The site on human ribosomal protein eL22-like posed a mixed chemical problem. Aromatic and aliphatic side chains lay among polar loops, next to a strongly acidic tail, so a binder had to cover a greasy patch while accommodating the charges and hydrogen-bonding groups around it.

Target sequence: MAPQKDRKPKRSTWRFNLDLTHPVEDGIFDSGNFEQFLREKVKVNGKTGNLGNVVHIERFKNKITVVSEKQFSKRYLKYLTKKYLKKNNLRDWLRVVASDKETYELRYFQISQDEDESESED

Starting minibinder, 74 residues: GPLSPEEKAALRKELEMRAEEVKKMIKKYRPSKLIRRSFREVEREMKKPVPDLKNAVLQAKIIKIFIERMAARQ

Computed backbone of the complex, before any changes:
């Protein structure tokens, strides 16, 4: 097996993580479907569906790692994740929270204790 | 893609079972207005001629989880 000899040239590789553990373990989040959404929606050279060897997406259990050979911001990953949550009617229940400098986590909103905060109007 | 007739029938049966369960849990635990409103939306979706079965099932599952997490704190 060939070694990763071209690995990690300075600032030519961007790596970010998505921790999906809680909603996946609760059975309400399909990490495989989300992985596919990312593969289809991440733009390379202004085109979606164009990952090639530039963007690599891996899924291990309840975490997704995105590795890019081109400029790729953590903020862009958050944007795509929020778009997925809205498309799949999860935005009312889940927040995208930075858990460290390279990782976002999906967390539930705090609803069960504070009825008045979830009430906007009738 | 479109669901097969078998997949639709299975989802409809699952939705009916989950909705009945959530209805009982709402009566028992009296969750927040957001949760109750969300369940009314599931019930409304179930009555449509062409319901979004996958989404309705998903929402019913989430509602149950939130109620269970509330109840577990008791």
């Amino acid at each position: 097996m060939a070694p990763q000899k071209d690995r990690k040239p300075k600032r030519s590789t961007w790596r970010f993580n998505l921790d999906l553990t809680h909603p996946v373990e609760d059975g309400i989040f399909d990490s495989g479907n989300f992985e596919q959404f990312l593969r289809e929606k991440v733009k390379v050279n202004g085109k979606t569906g164009n990952l090639g060897n530039v963007v690599h997406i891996e899924r291990f259990k309840n975490k997704i790692t995105v590795v890019s050979e081109k400029q790729f911001s953590k903020r862009y990953l958050k944007y795509l994740t929020k778009k997925y949550l809205k498309k799949n009617n999860l935005r009312d229940w889940l927040r995208v929270v930075a858990s460290d400098k390279e990782t976002y986590e999906l967390r539930y909103f705090q609803i069960s204790q504070d009825e008045d905060e979830s009430e906007s109007e009738d | 893609g479109p669901l097969s007739p078998e997949e639709k029938a299975a989802l409809r049966k699952e939705l009916e079972m989950r909705a009945e369960e959530v209805k009982k849990m709402i009566k028992k635990y009296r969750p927040s207005k957001l949760i109750r409103r969300s369940f009314r939306e599931v019930e409304r979706e179930m009555k449509k001629p062409v319901p979004d079965l996958k989404n309705a099932v998903l929402q019913a599952k989430i509602i149950k989880i939130f109620i269970e997490r509330m109840a577990a704190r008791q």

All structures and binding outcomes here were computed, and none came from an assay.

In the starting model, the binder's third helix laid Leu58, Ile62, Ile65 and Phe66 across a surface formed by the target's Ile28, Leu90, Trp93, Tyr108 and Ile111. Its second helix flanked that patch and reached toward the tail. Below, residues numbered 29 to 73 belong to the binder, and all others to the target. Each step was compared with the parent, the best design up to that point.

## Step 1: Positions 33 and 38

With arginine in place of Lys33 and tyrosine in place of Ser38, the design was predicted to bind better and became the parent. Both sites lay on helix 2. Lys33 had formed a salt bridge with the target's Glu119, whereas arginine found no lasting partner. Tyrosine kept serine's contact with Trp93 and extended to Asp92, while Ile35 picked up Ile111. The ring's broader coverage seemed the likelier benefit, but this step could not separate the mutations.

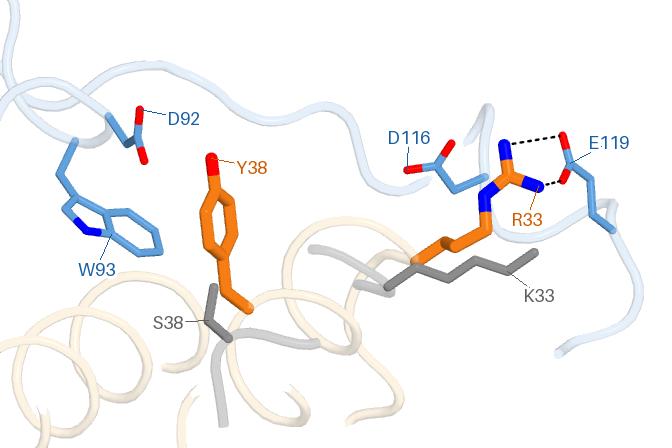
Arginine and tyrosine (orange) in place of Lys33 and Ser38 (gray), with target Asp92, Trp93 and Glu119 (blue). Each close-up shows one of several predicted models, with close polar atoms joined by dashes; the text counts only contacts that most of the models share.

## Step 2: Positions 32 and 70

Valine in place of Ser32, together with lysine in place of Met70, sent computed binding down. In the loop before helix 2, serine had grazed the target's Ile111, while valine leaned against Asp116. Lys70 on helix 3 merely brushed Gln113, where methionine had lacked a stable partner. Asn55 lost its hydrogen bond to Asn89 and Arg69 left Tyr108, plausible costs that could not be assigned to either mutation.

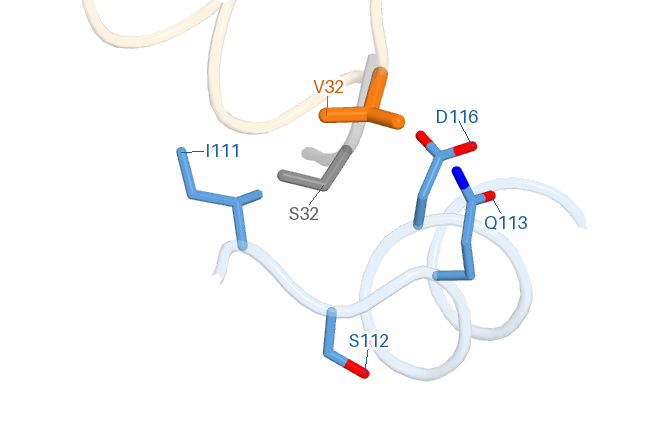
Valine in place of Ser32, with target Ile111 and Asp116.

## Step 3: Position 62

Leucine in place of Ile62 left computed binding about the same, and the parent stayed. Both isomers sat between the target's Ile28 and Trp93, in the middle of the patch. New contacts elsewhere, including a hydrogen bond from Tyr38 to Asp92, may have been offset as Leu34 and Ile35 came away from Ile111.

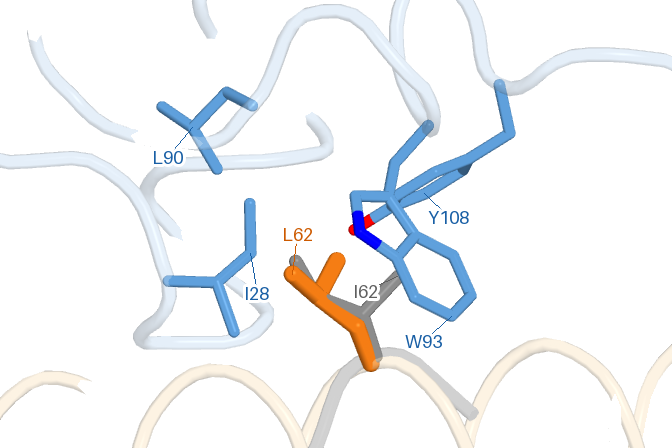
Leucine in place of Ile62, with target Ile28 and Trp93.

## Step 4: Position 32

The design with arginine in place of Ser32 was predicted to bind worse. Where serine had hardly met the target, arginine lay along the start of the tail, hydrogen-bonded to the Ile111 backbone and formed a salt bridge with Asp114. These added contacts did not explain the decline, though pinning a long side chain against a flexible tail may have cost more than it returned.

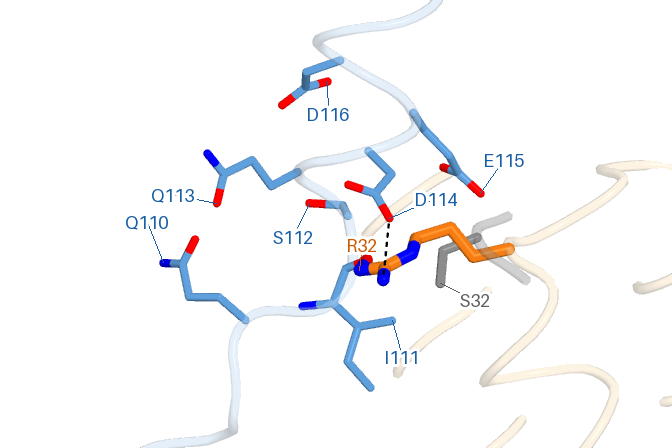
Arginine in place of Ser32, with target Ile111, Ser112, Asp114 and Glu115.

## Step 5: Position 32

Alanine in place of Ser32 raised computed binding slightly and was carried forward. The glancing contact with the target's Ile111 gave way to a hydrogen bond from the binder's backbone to Gln113. Since that bond needed no side chain, a small residue may simply have let the loop settle more comfortably.

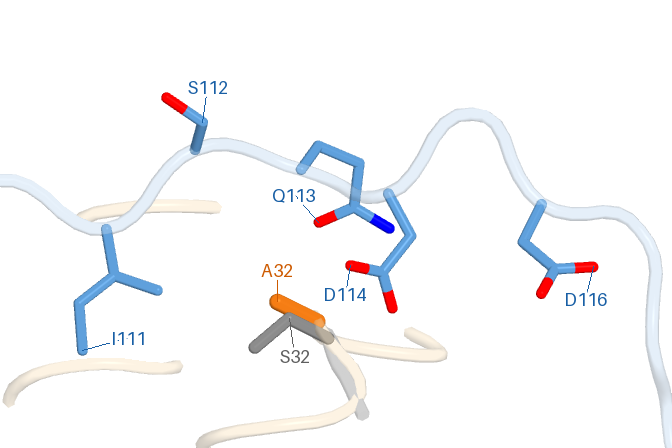
Alanine in place of Ser32, with target Ile111 and Gln113.

## Step 6: Position 33

Histidine in place of Arg33 made no clear difference to predicted binding and was not kept. In this parent, arginine had rested against the target's Asp114 and bonded to it through the backbone. With histidine, that bond moved to Asp116 and the side chain engaged Glu121, while Tyr38 lost Asp92. The tail seemed to offer roughly interchangeable acidic partners.

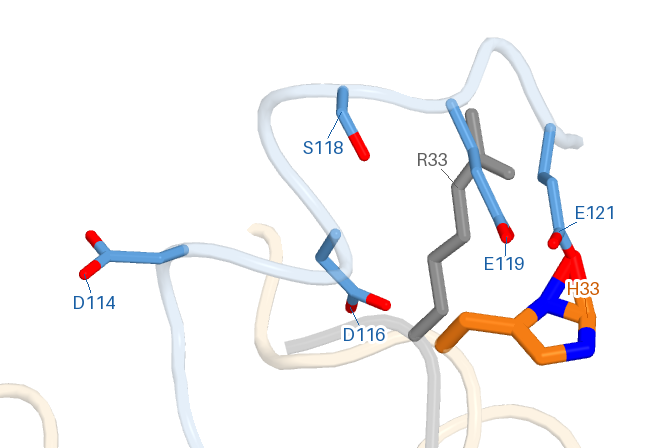
Histidine in place of Arg33, with target Asp114, Asp116 and Glu121.

## Step 7: Position 62

Leucine in place of Ile62, now on the parent carrying Ala32, was predicted to bind slightly better and was adopted. Leucine again touched the target's Ile28 and Trp93, just as isoleucine had, and Arg33 stopped resting against Asp114. The contacts did not account for the gain. Leucine generally suits a helix better, but its earlier neutral result suggested a marginal advantage that depended on context.

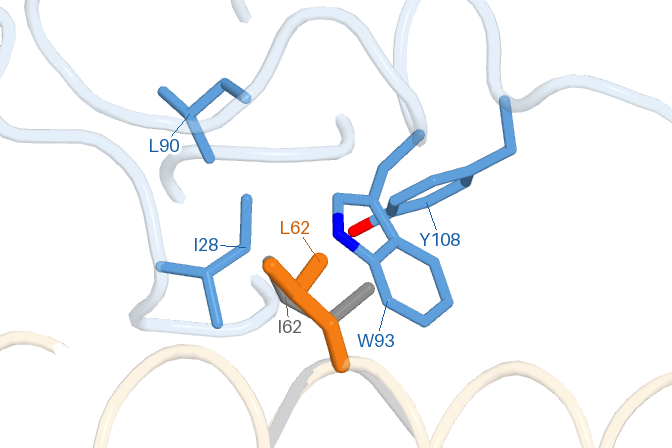
Leucine in place of Ile62, with target Ile28, Leu90, Trp93 and Tyr108.

## Step 8: Position 38

With valine in place of Tyr38, computed binding fell sharply. Valine still met the target's Trp93 but no longer reached Asp92, and new contacts from Met70 and Arg73 to Ser112 did not compensate. This single mutation showed that the tyrosine mattered, probably because its flat ring covered more of the target loop than a short, branched side chain could.

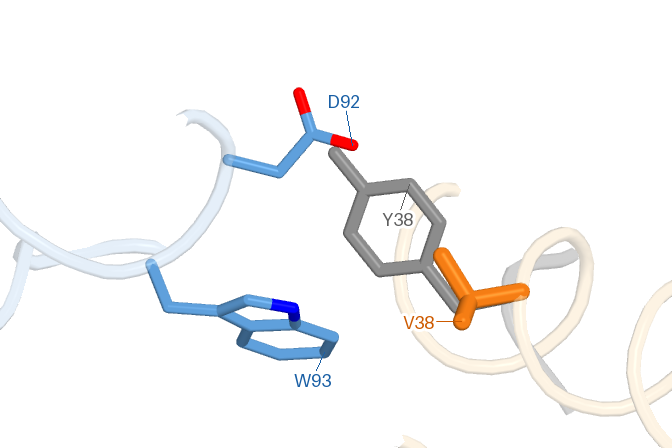
Valine in place of Tyr38, with target Asp92 and Trp93.

## Step 9: Position 59

Tyrosine in place of Gln59 lowered computed binding. From helix 3, glutamine had hydrogen-bonded to both the target's Asn89 backbone and Trp93. Tyrosine only lay against Trp93, and Ile63 lost its own contact with that residue. An amide can donate and accept hydrogen bonds at separate atoms, an arrangement that aromatic bulk apparently could not replace.

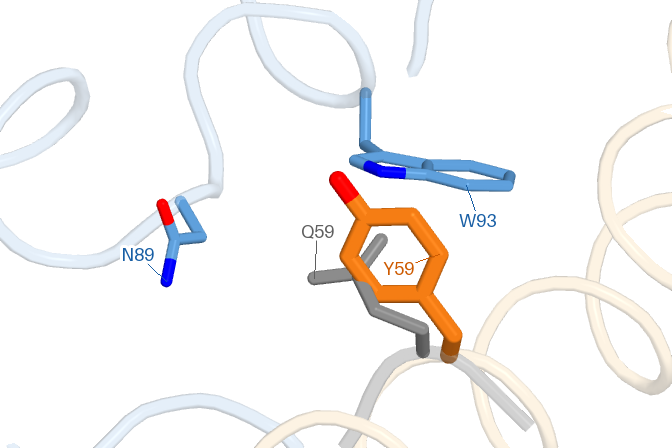
Tyrosine in place of Gln59, with target Asn89 and Trp93.

## Step 10: Positions 62 and 66

Alanine in place of Leu62 and tyrosine in place of Phe66 gave a design predicted to bind far worse. Alanine kept the target's Trp93 but fell short of Ile28, which Ile65 also lost. Tyrosine retained Trp93 and Ile111 and bonded to the Ile111 backbone, but gave up Tyr108 and Phe109. Both mutations thinned the hydrophobic coverage, so either or both could have been responsible.

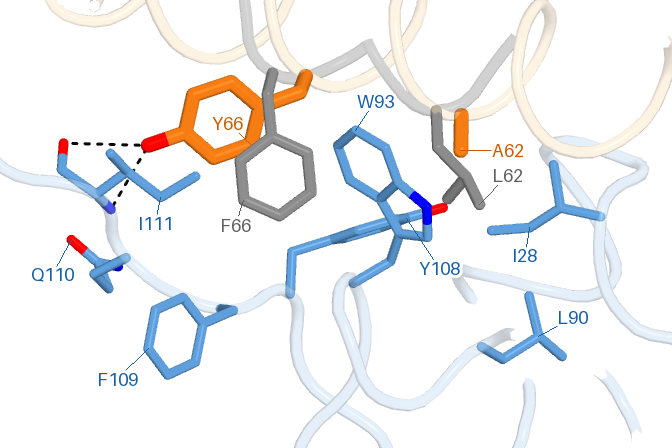
Alanine and tyrosine in place of Leu62 and Phe66, with target Ile28, Trp93, Tyr108, Phe109 and Ile111.

## Step 11: Positions 38 and 62

Valine in place of Tyr38, paired with methionine in place of Leu62, brought computed binding down steeply. Valine again lost the target's Asp92. Methionine kept leucine's partners and added Tyr108, but the binder shifted on the target, and Ile65 parted from Asp26 and Ile28. Valine alone had already been very costly, so methionine offered no evident rescue, and its own effect remained unclear.

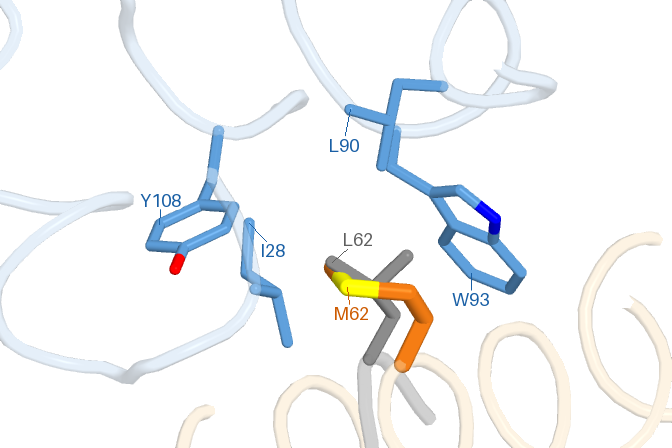
Methionine in place of Leu62, with target Ile28, Trp93 and Tyr108.

## Step 12: Positions 33 and 36

With lysine in place of Arg33 and glutamine in place of Arg36, predicted binding was essentially unchanged, and the parent stood. Arg33 had paired with the target's Glu119 in this parent, and Arg36 had skimmed Glu117. Neither replacement held a consistent contact. The salt bridge thus looked dispensable, as ion pairs exposed to water often are.

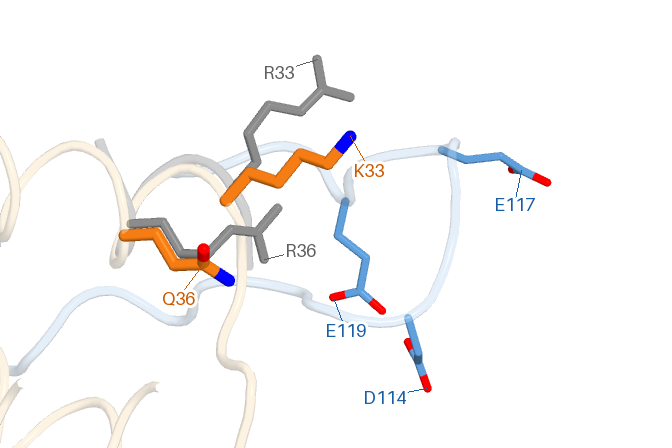
Lysine and glutamine in place of Arg33 and Arg36, with target Glu117 and Glu119.

## Step 13: Position 61

The variant with phenylalanine in place of Lys61 was predicted to bind far worse. Both side chains touched the target's Ile28, but Ile65, one turn along helix 3, lost Ile28 and Tyr108. The rigid ring may have disturbed its neighbor's fit. Removing a positive charge near the target's Asp26 could also have hurt, although the parent showed no salt bridge there.

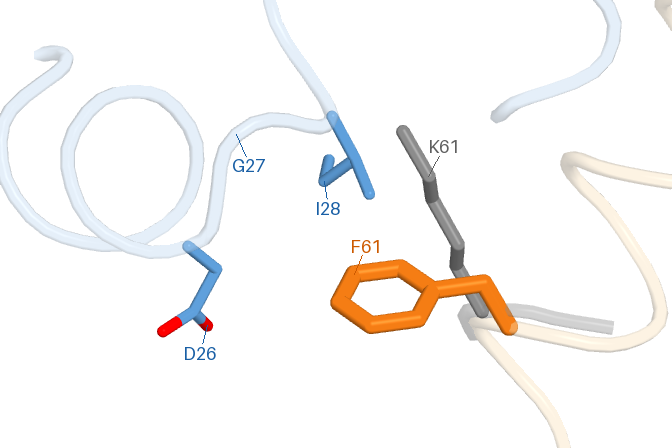
Phenylalanine in place of Lys61, with target Asp26, Gly27 and Ile28.

## Step 14: Position 66

Leucine in place of Phe66 caused a large drop in computed binding. Phenylalanine had nestled among the target's Trp93, Tyr108, Phe109 and Ile111. Leucine missed Phe109, and Gln59 lost its hydrogen bonds to Asn89 and Trp93. New backbone bonds near the tail did not make up for this. Hydrophobicity alone seemed insufficient in a pocket lined so heavily with aromatic rings.

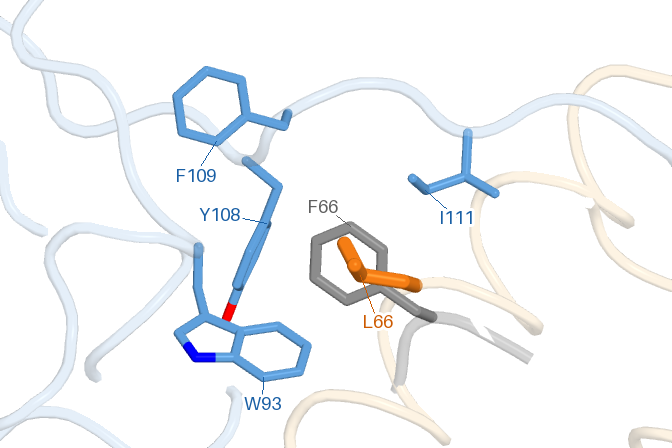
Leucine in place of Phe66, with target Trp93, Tyr108, Phe109 and Ile111.

## Step 15: Position 37

Asparagine in place of Arg37 left predicted binding level and was not carried forward. Neither residue engaged the target consistently from this position on helix 2, which probably explained the indifference. Neighboring Arg36 gained a salt bridge with Asp114 and a hydrogen bond to Ser120, without any net benefit.

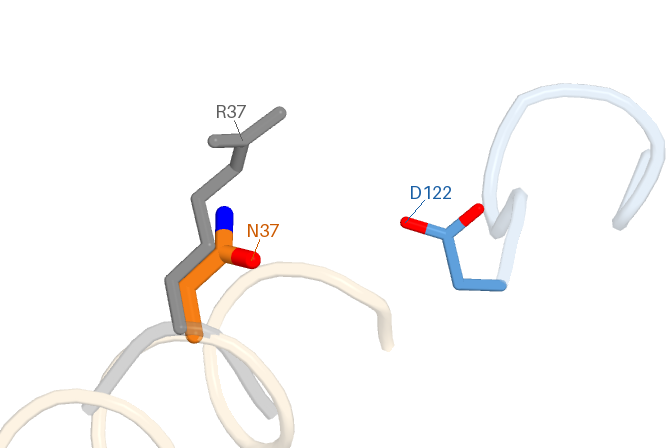
Asparagine in place of Arg37, with target Asp122.

## Step 16: Position 66

With tyrosine in place of Phe66, this time alone, computed binding went down. Tyrosine touched the target's Ile111 and hydrogen-bonded to its backbone, but abandoned Trp93, Tyr108 and Phe109. The hydroxyl's need for a polar partner may have drawn the ring away from the aromatic cluster.

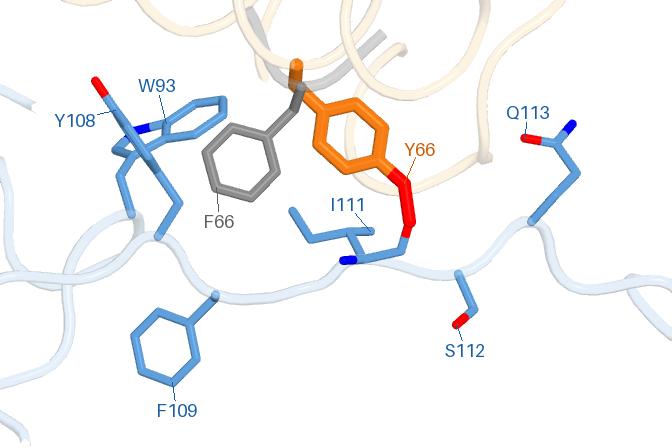
Tyrosine in place of Phe66, with target Trp93, Tyr108, Phe109 and Ile111.

## Step 17: Position 59

Aspartate in place of Gln59 produced a design predicted to bind worse. The hydrogen bonds to the target's Asn89 backbone and Trp93 disappeared, leaving only a faint touch on the tryptophan. Shorter than glutamine and unable to donate a hydrogen bond when charged, aspartate probably lacked both the reach and the chemistry to bridge them.

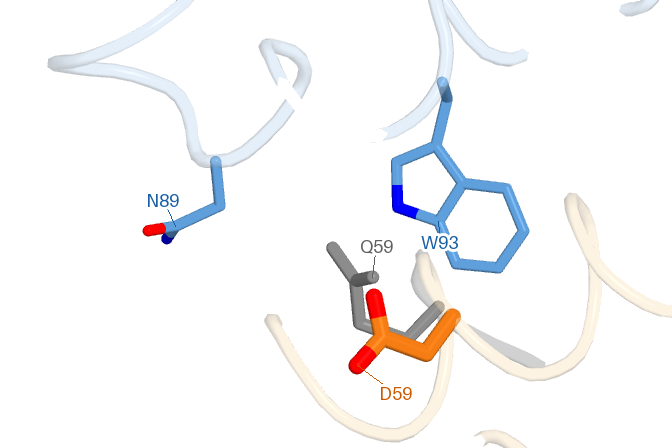
Aspartate in place of Gln59, with target Asn89 and Trp93.

## Step 18: Positions 55 and 65

Threonine in place of Asn55 and valine in place of Ile65 together reduced computed binding. Threonine lost asparagine's hydrogen bond to the target's Asn89, and the shorter valine kept Asp26 and Tyr108 but missed Ile28. Gln59 also lost its hydrogen bonds and Phe66 left Phe109, suggesting a general loosening of helix 3 that could not be traced to one mutation.

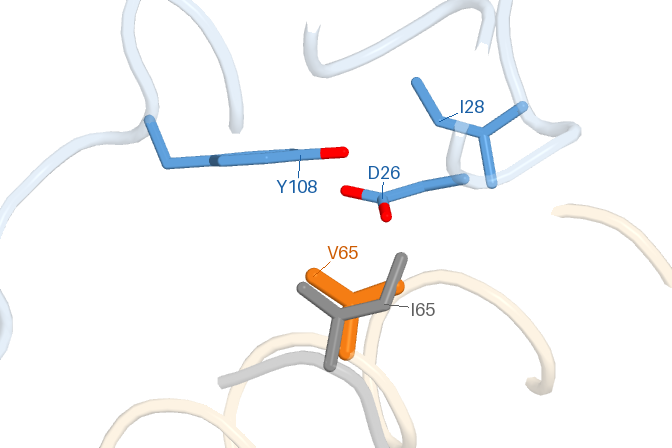
Valine in place of Ile65, with target Asp26, Ile28 and Tyr108.

## The resulting design

The best design was the parent established in step 7, which carried Ala32, Arg33, Tyr38 and Leu62. It was predicted to bind far better than the start, and its interface was modelled with confidence.

Final sequence: GPLSPEEKAALRKELEMRAEEVKKMIKKYRPARLIRRYFREVEREMKKPVPDLKNAVLQAKLIKIFIERMAARQ

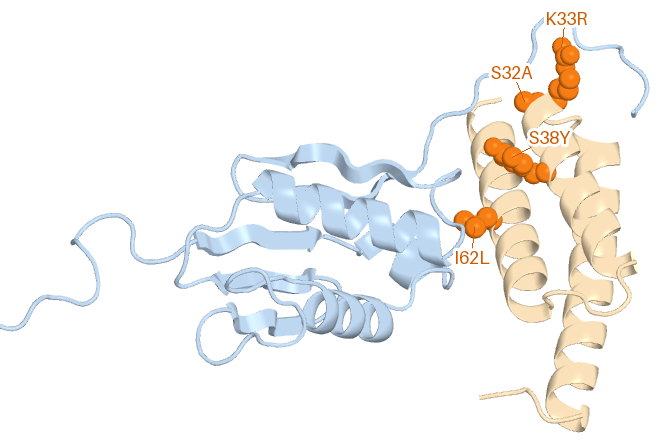
The final complex, with the target pale blue, the binder pale orange and the side chains that differ from the start as orange spheres.

## What the target wanted

The predictions favored close coverage of the patch around the target's Trp93. That meant tyrosine at binder position 38, spanning Asp92 and Trp93, and phenylalanine at 66, where both leucine and tyrosine fell short. Position 62 suited leucine or isoleucine between Ile28 and Trp93. Shortening 62 or 65 looked unfavorable, although each was tested only alongside another mutation.

At the rim, the models preferred glutamine at 59 to a ring or a short acid, and lysine at 61 to phenylalanine. The case for asparagine at 55, bonded to the target's Asn89, was less direct. The loop did best with a small residue at 32, and bulk there was something to avoid. Positions 33, 36 and 37 tolerated the polar replacements tried, and extra salt bridges to the acidic tail were a poor guide to predicted binding. They never made up for disturbing the hydrophobic patch or the hydrogen bonds at its edge.